# A minibinder for a tRNA pseudouridine synthase, step by step

The binder covers a surface made mostly of β-strands, bordered by loops and part of a helix, on a tRNA pseudouridine synthase from Cyanophyceae. Small hydrophobic side chains lie there alongside polar and positively charged ones.

Target sequence: MANNQTLLQRVALVIQYQGTNFHGWQRQPNQRTVQEEIENTISSVINKPVTLHGAGRTDAGVHAAAQVAHFDVSGPIPAHKWATILNSRLSNDILIRGSKKKSKILSLL

Starting binder, 72 residues: AFPHREEAERVIGYLFEDERDRARFRRLASGYLAEAERLYRGATSPEEKERYAAEGRRRLNAFYDAMQRELQ

The two are predicted to dock like this:
């Protein structure tokens, strides 16, 4: 079997959440954060650890803007199905509005 | 500025590398947002702005649903 089947694909997510229930986006020890909940949920599906990389504005004055983020994953799940899969498992205060395959661009913001 | 337009532009720019795709999805987003944006820009009180921003949110969410259906 060709080793290209083991390459990571990059999945981008559009994430909405109710910020009042979280200690922000960024993962922190002993705090409920959006990054950790989504990472744990992805990890529960693929049985491997994953890092979710947030992108976009960090300004606290932004209206209820959606957060955009990506993760790299191997396996058979098509990128566009991740939104449905994650929404079926995430708590009702996080909603994935979209998921899509993205070119692997490691340093781009 | 209409914050939901700004959000849509940021999301589209992040999701799509191809300018043809970005232009296509900007057009789709505009179809969902244009009326709410017009009303928001014309609002004369903070209460009206908040009401039209809430409508904008519902329209933006519908755009995300339509976008996701096209991505499969």
């Amino acid at each position: 079997m060709a080793n290209n089947q083991t390459l990571l694909q990059r999945v981008a997510l559009v994430i909405q959440y109710q910020g009042t229930n979280f200690h922000g986006w960024q993962r922190q020890p002993n705090q409920r954060t959006v990054q950790e909940e989504i990472e744990n949920t992805i990890s529960s599906v693929i049985n491997k650890p994953v890092t979710l990389h947030g992108a976009g504005r960090t300004d606290a004055g932004v209206h209820a803007a959606a957060q955009v983020a990506h993760f790299d994953v191997s396996g058979p799940i098509p990128a566009h199905k991740w939104a449905t899969i994650l929404n079926s498992r995430l708590s009702n205060d996080i909603l994935i509005r979209g998921s899509k395959k993205k070119s692997k661009i490691l340093s781009l913001l | 500025a209409f914050p939901h337009r700004e959000e849509a532009e940021r999301v589209i720019g992040y999701l799509f590398e191809d300018e043809r795709d970005r232009a296509r999805f900007r057009r789709l987003a505009s179809g969902y947002l244009a009326e709410a944006e017009r009303l928001y820009r014309g609002a004369t009180s903070p209460e009206e702005k908040e009401r039209y921003a809430a409508e904008g949110r519902r329209r933006l969410n519908a755009f995300y649903d339509a976008m996701q259906r096209e991505l499969q």

Every structure and binding effect described here is computed, not measured. Each step changes the binder and is compared with the parent sequence, the best design up to that point.

## Step 1: Y64F

What happens when Y64, in the binder's third helix, loses its hydroxyl?

Predicted affinity falls sharply. The tyrosine rests against target V14 and R97, whereas phenylalanine meets target A66 instead. Other contacts disappear too, including the hydrogen bond from binder N61 to target Q16. The hydroxyl has no evident bonding partner on the target, so it may help indirectly by positioning the ring.

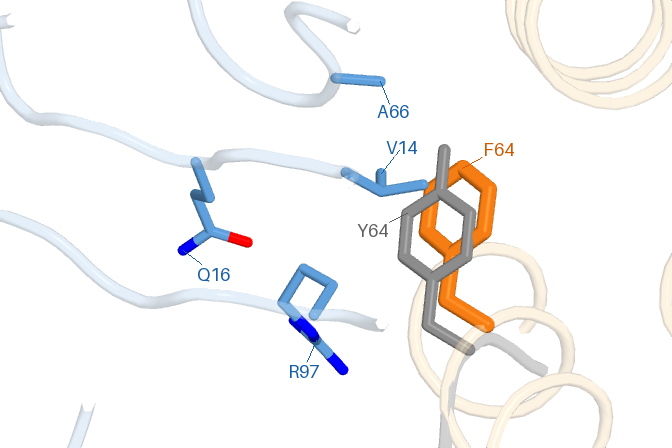
Y64F with target V14, Q16, A66 and R97, showing the old side chain in gray, the new one in orange and target residues in blue. In every panel, a dashed line is a polar contact in that particular model; the text counts only contacts that most of the models share.

## Step 2: Y14L

How does leucine compare with Y14 in the binder's first helix?

The change is predicted to be strongly deleterious. Tyrosine lies against target A12, A55, V68, A69 and K102, and hydrogen-bonds to both the side chain and backbone of target H70. With leucine, the binder cannot be placed reliably. A shorter, nonpolar side chain probably cannot span this patch or reach its polar edge.

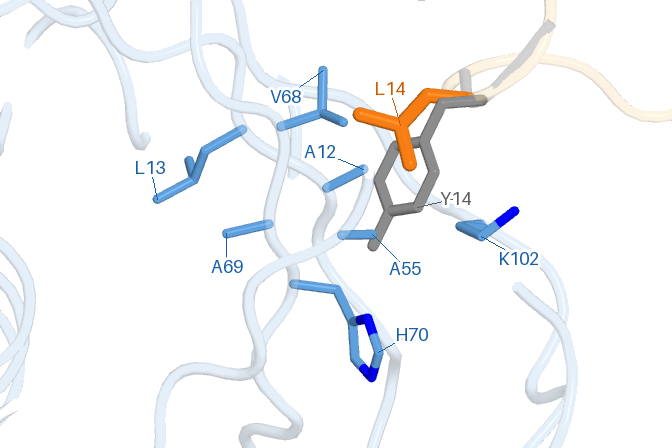
Y14L, laid onto the parent's pose, with target A12, A55, V68, H70 and K102.

## Step 3: N61E

What does glutamate do in place of N61, in the binder's third helix?

The modelled interface deteriorates greatly. The residue's backbone still bonds to target R97, but its packing there and its hydrogen bond to target Q16 are lost. Binder E7 and R10 also lose their bonds to the backbone of target A66. A negative charge should suit a neighboring arginine, so the extra length is the likelier problem.

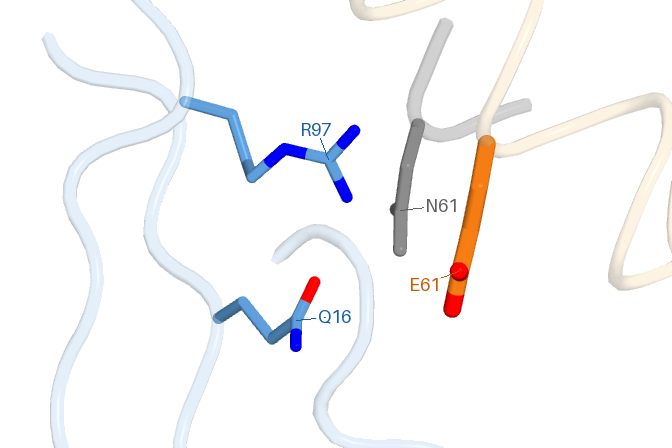
N61E with target Q16 and R97.

## Step 4: F16R

What follows from putting arginine at F16, in the loop after the binder's first helix?

Predicted binding is greatly reduced. Phenylalanine leans against target K100, while the variant has no dependable bound arrangement. A ring can cover the hydrocarbon stem of lysine, whereas arginine may be repelled by its charged tip.

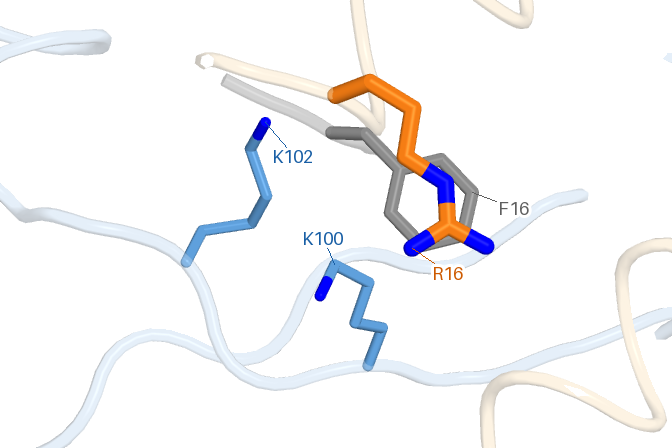
F16R beside target K100 and K102.

## Step 5: V11D

How does the binder's first helix respond to aspartate at V11?

This change is computed to be highly unfavorable. Valine nestles against target V14 and V68, and with aspartate the binder's placement becomes uncertain. Pressing a carboxylate against these nonpolar side chains would probably strip away its water without offering a partner in return.

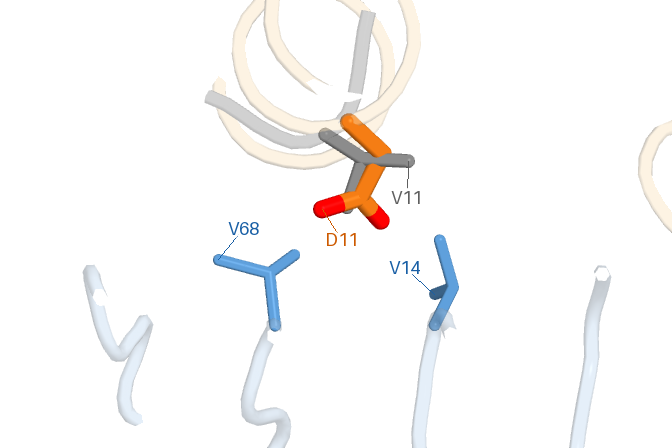
V11D with target V14 and V68.

## Step 6: E17S

What is the effect of shortening the binder's loop residue E17 to serine?

Predicted affinity falls. Glutamate forms a salt bridge with target K102 and a hydrogen bond to the backbone of target S103. Serine makes no lasting contact, presumably because it lacks both the reach and the charge.

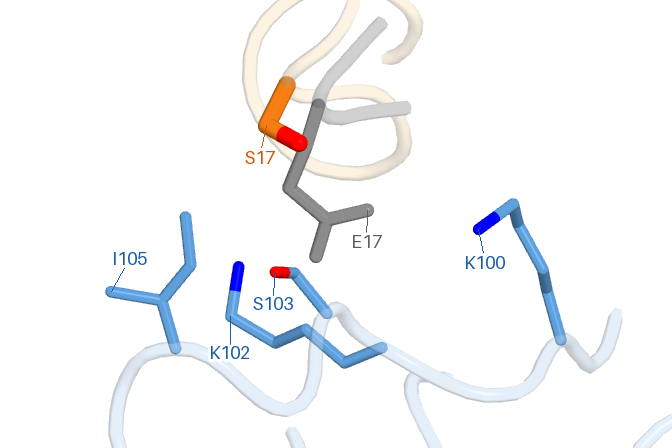
E17S near target K100, K102 and S103.

## Step 7: N61W

How does tryptophan fare at binder position 61?

It is predicted to be strongly deleterious. Asparagine engages target Q16 and R97, but the variant yields no trustworthy complex. Together with N61E, this suggests that the site suits a short polar side chain.

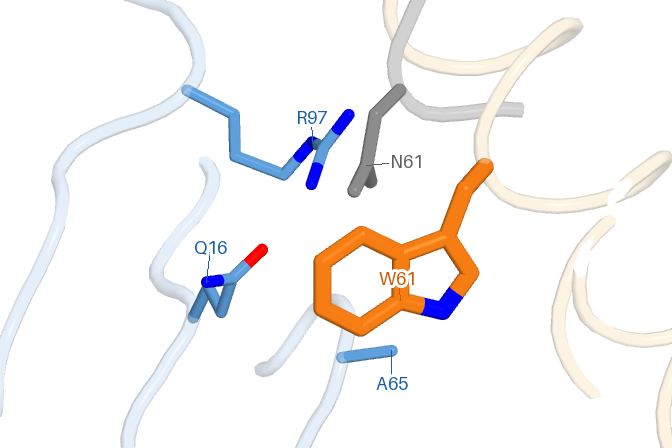
N61W with target Q16, A65 and R97.

## Step 8: D65W

What if tryptophan replaces D65, one turn further along the binder's third helix?

Predicted affinity falls steeply. Aspartate forms a salt bridge with target R97, which tryptophan cannot do, and the variant finds no convincing position on the target. The lost charge, the added bulk or both could be responsible.

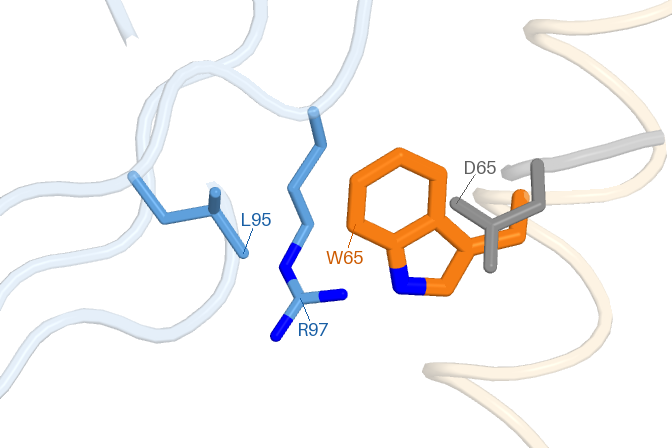
D65W beside target L95 and R97.

## Step 9: L15V/E17H/Q68I

What comes of changing the binder's first helix, the following loop and the third helix together?

Predicted binding is greatly reduced. In the parent sequence, L15 touches target A12, V14 and K100, binder E17 pairs with target K102, and binder Q68 bonds to the backbones of target H80 and S99. The variant's contacts cannot be assigned with confidence. Valine has less reach, histidine lacks the negative charge, and isoleucine's side chain cannot hydrogen-bond, so any of them may contribute.

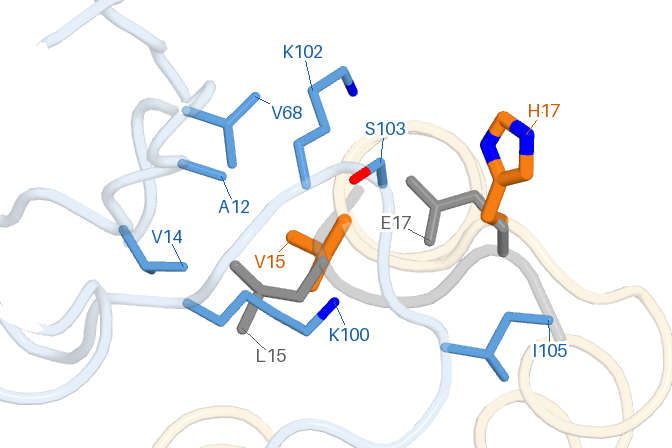
L15V and E17H with target A12, V14, K100, K102 and S103.

## Step 10: R10D

What does reversing the charge of R10, in the binder's first helix, do?

The modelled interface deteriorates. Arginine lies along target R57 and hydrogen-bonds to the backbone of target A66. Aspartate only grazes target R57, and binder Y64 loses contact with target V14. Reach appears to matter more here than a charge opposite to the target's arginine.

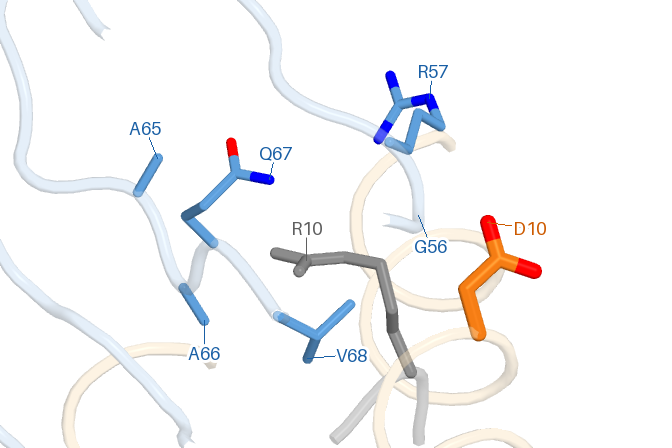
R10D with target G56, R57, A66 and V68.

## Step 11: E6L/L15V/D65M

What happens when two binder acids, in the first and third helices, turn nonpolar while L15 shrinks?

The combination is computed to be highly unfavorable. Binder E6 merely brushes target R57, whereas binder L15 covers target A12 and V14 and binder D65 pairs with target R97. No reliable complex emerges for the variant. Lost packing and the missing salt bridge are plausible causes, but their effects cannot be separated.

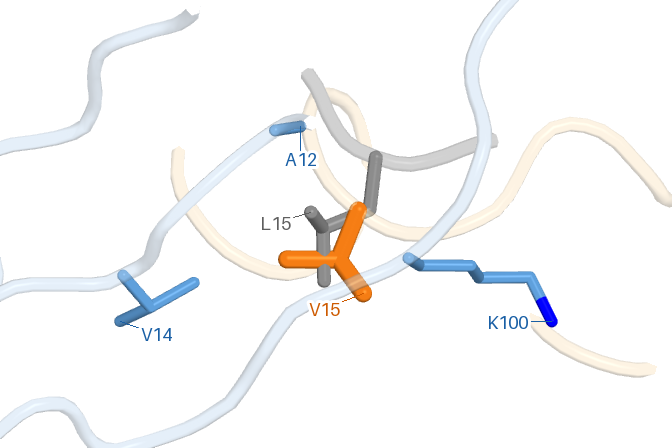
L15V with target A12, V14 and K100.

## Step 12: E17Y/D65R/L71F

How does the binder fare with tyrosine in the loop, plus arginine and phenylalanine in the third helix?

Predicted affinity falls sharply, and the bound arrangement is left unresolved. The changes remove the acids that pair with target K102 and R97, and enlarge the side chain that meets target K100. Repulsion between binder R65 and target R97 is one possible contributor.

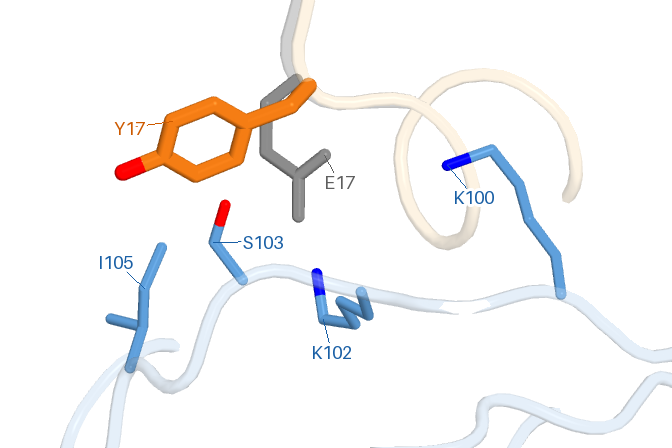
E17Y, laid onto the parent's pose, with target K100, K102 and S103.

## Step 13: Y14F/Y64N/Q68H

What results from replacing both of the binder's interface tyrosines along with Q68?

The modelled interface deteriorates severely, leaving no well-defined placement. Binder F14 lacks a hydroxyl to offer target H70, binder N64 has no ring to lay against target V14 and R97, and histidine may not reproduce glutamine's bonds to the target backbone. No single change can be blamed.

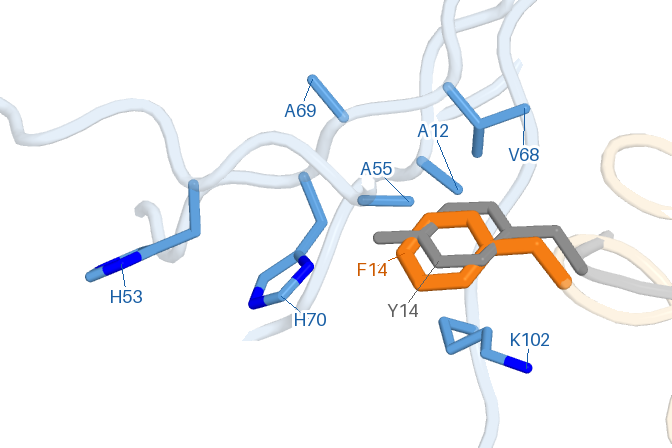
Y14F with target A12, A55, V68, H70 and K102.

## Step 14: L71I

What does swapping leucine for its isomer do near the end of the binder's third helix?

Predicted affinity rises, and L71I joins the parent sequence. Both side chains rest against target K100. Elsewhere, binder E17 gains a hydrogen bond to target S103, while binder Y14 loses its packing against target K102. These small shifts do not clearly explain the gain.

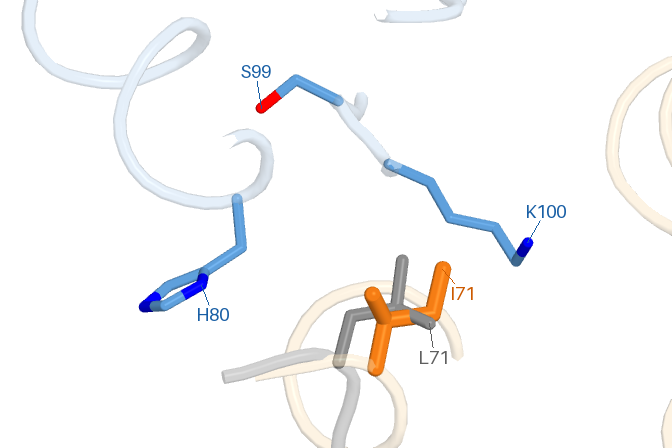
L71I with target H80, S99 and K100.

## Step 15: A1S/L15M/N61D

How does the binder respond to serine at its N-terminus, methionine in the first helix and aspartate in the third?

Predicted binding is improved, and all three changes are carried forward. Binder position 1 makes no stable contact before or after. Binder M15 keeps leucine's contacts with target A12 and V14 and its backbone bond to target K100, but its packing moves from target K100 to S99.

Binder D61 preserves the hydrogen bond to target Q16 and the packing against target R97, and adds a salt bridge and a bond from its own backbone to that arginine. Aspartate supplies charge at asparagine's length, which may explain the contrast with N61E, although no change is isolated here.

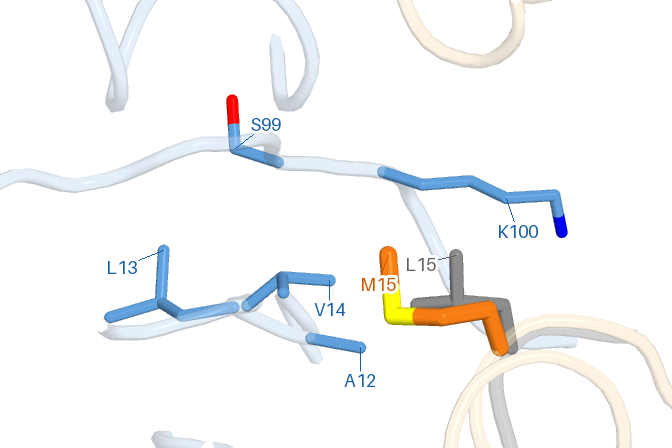
L15M with target A12, V14, S99 and K100.

## Step 16: R10Y

What does an aromatic side chain do at binder position 10?

The change is predicted to be roughly neutral, so the parent sequence keeps R10. Arginine's bond to the backbone of target A66 gives way to bonds with the backbones of target A55 and G56, and the tyrosine lies against both residues and target V68. Binder R57 also gains contact with target A64. The new contacts seem only to compensate for what arginine provides.

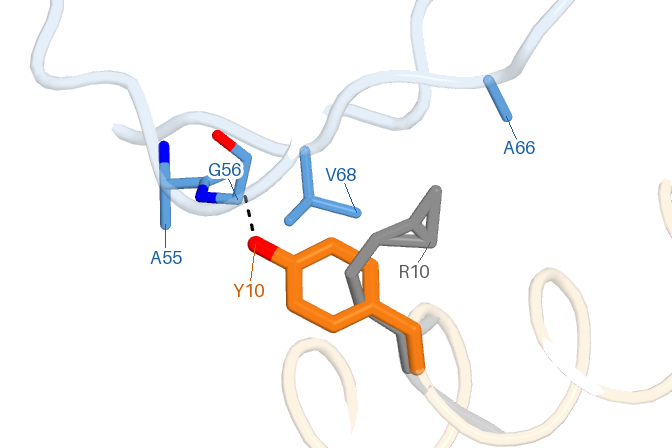
R10Y with target A55, G56, A66 and V68.

## The resulting design

The best design carries A1S/L15M/N61D/L71I. Its predicted binding is greatly improved over the start, and its interface is modelled with confidence.

Final binder: SFPHREEAERVIGYMFEDERDRARFRRLASGYLAEAERLYRGATSPEEKERYAAEGRRRLDAFYDAMQREIQ

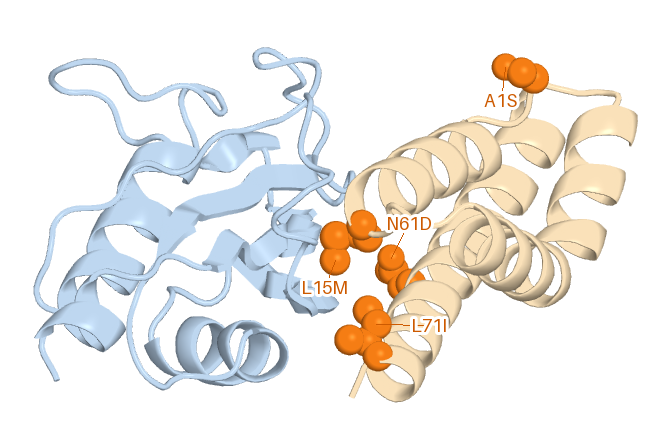
The whole final complex, with the target in pale blue, the binder in pale orange and side chains that differ from the start as orange spheres.

## What this target wants from a binder

In the binder's first helix, the predictions favor nonpolar V11 and M15 over the target's small hydrophobic residues, with binder Y14 adding broad packing and hydrogen bonds to target H70. Binder position 10 accepts arginine or tyrosine, both long enough to reach the target backbone. In the following loop, binder F16 suits target K100, and binder E17 reaches target K102 and S103.

In the third helix, the predictions favor surrounding target R97 with binder Y64 and the short acids D61 and D65. Binder Q68 bonds to the target backbone, and isoleucine is preferred to leucine at binder position 71. Support for binder M15, D61 and Q68 comes only from contacts and combined changes.

The predictions argue against aspartate at binder positions 10 and 11, leucine at 14, arginine at 16, serine at 17, long or bulky residues at 61, loss of the hydroxyl at 64 and replacement of the acid at 65.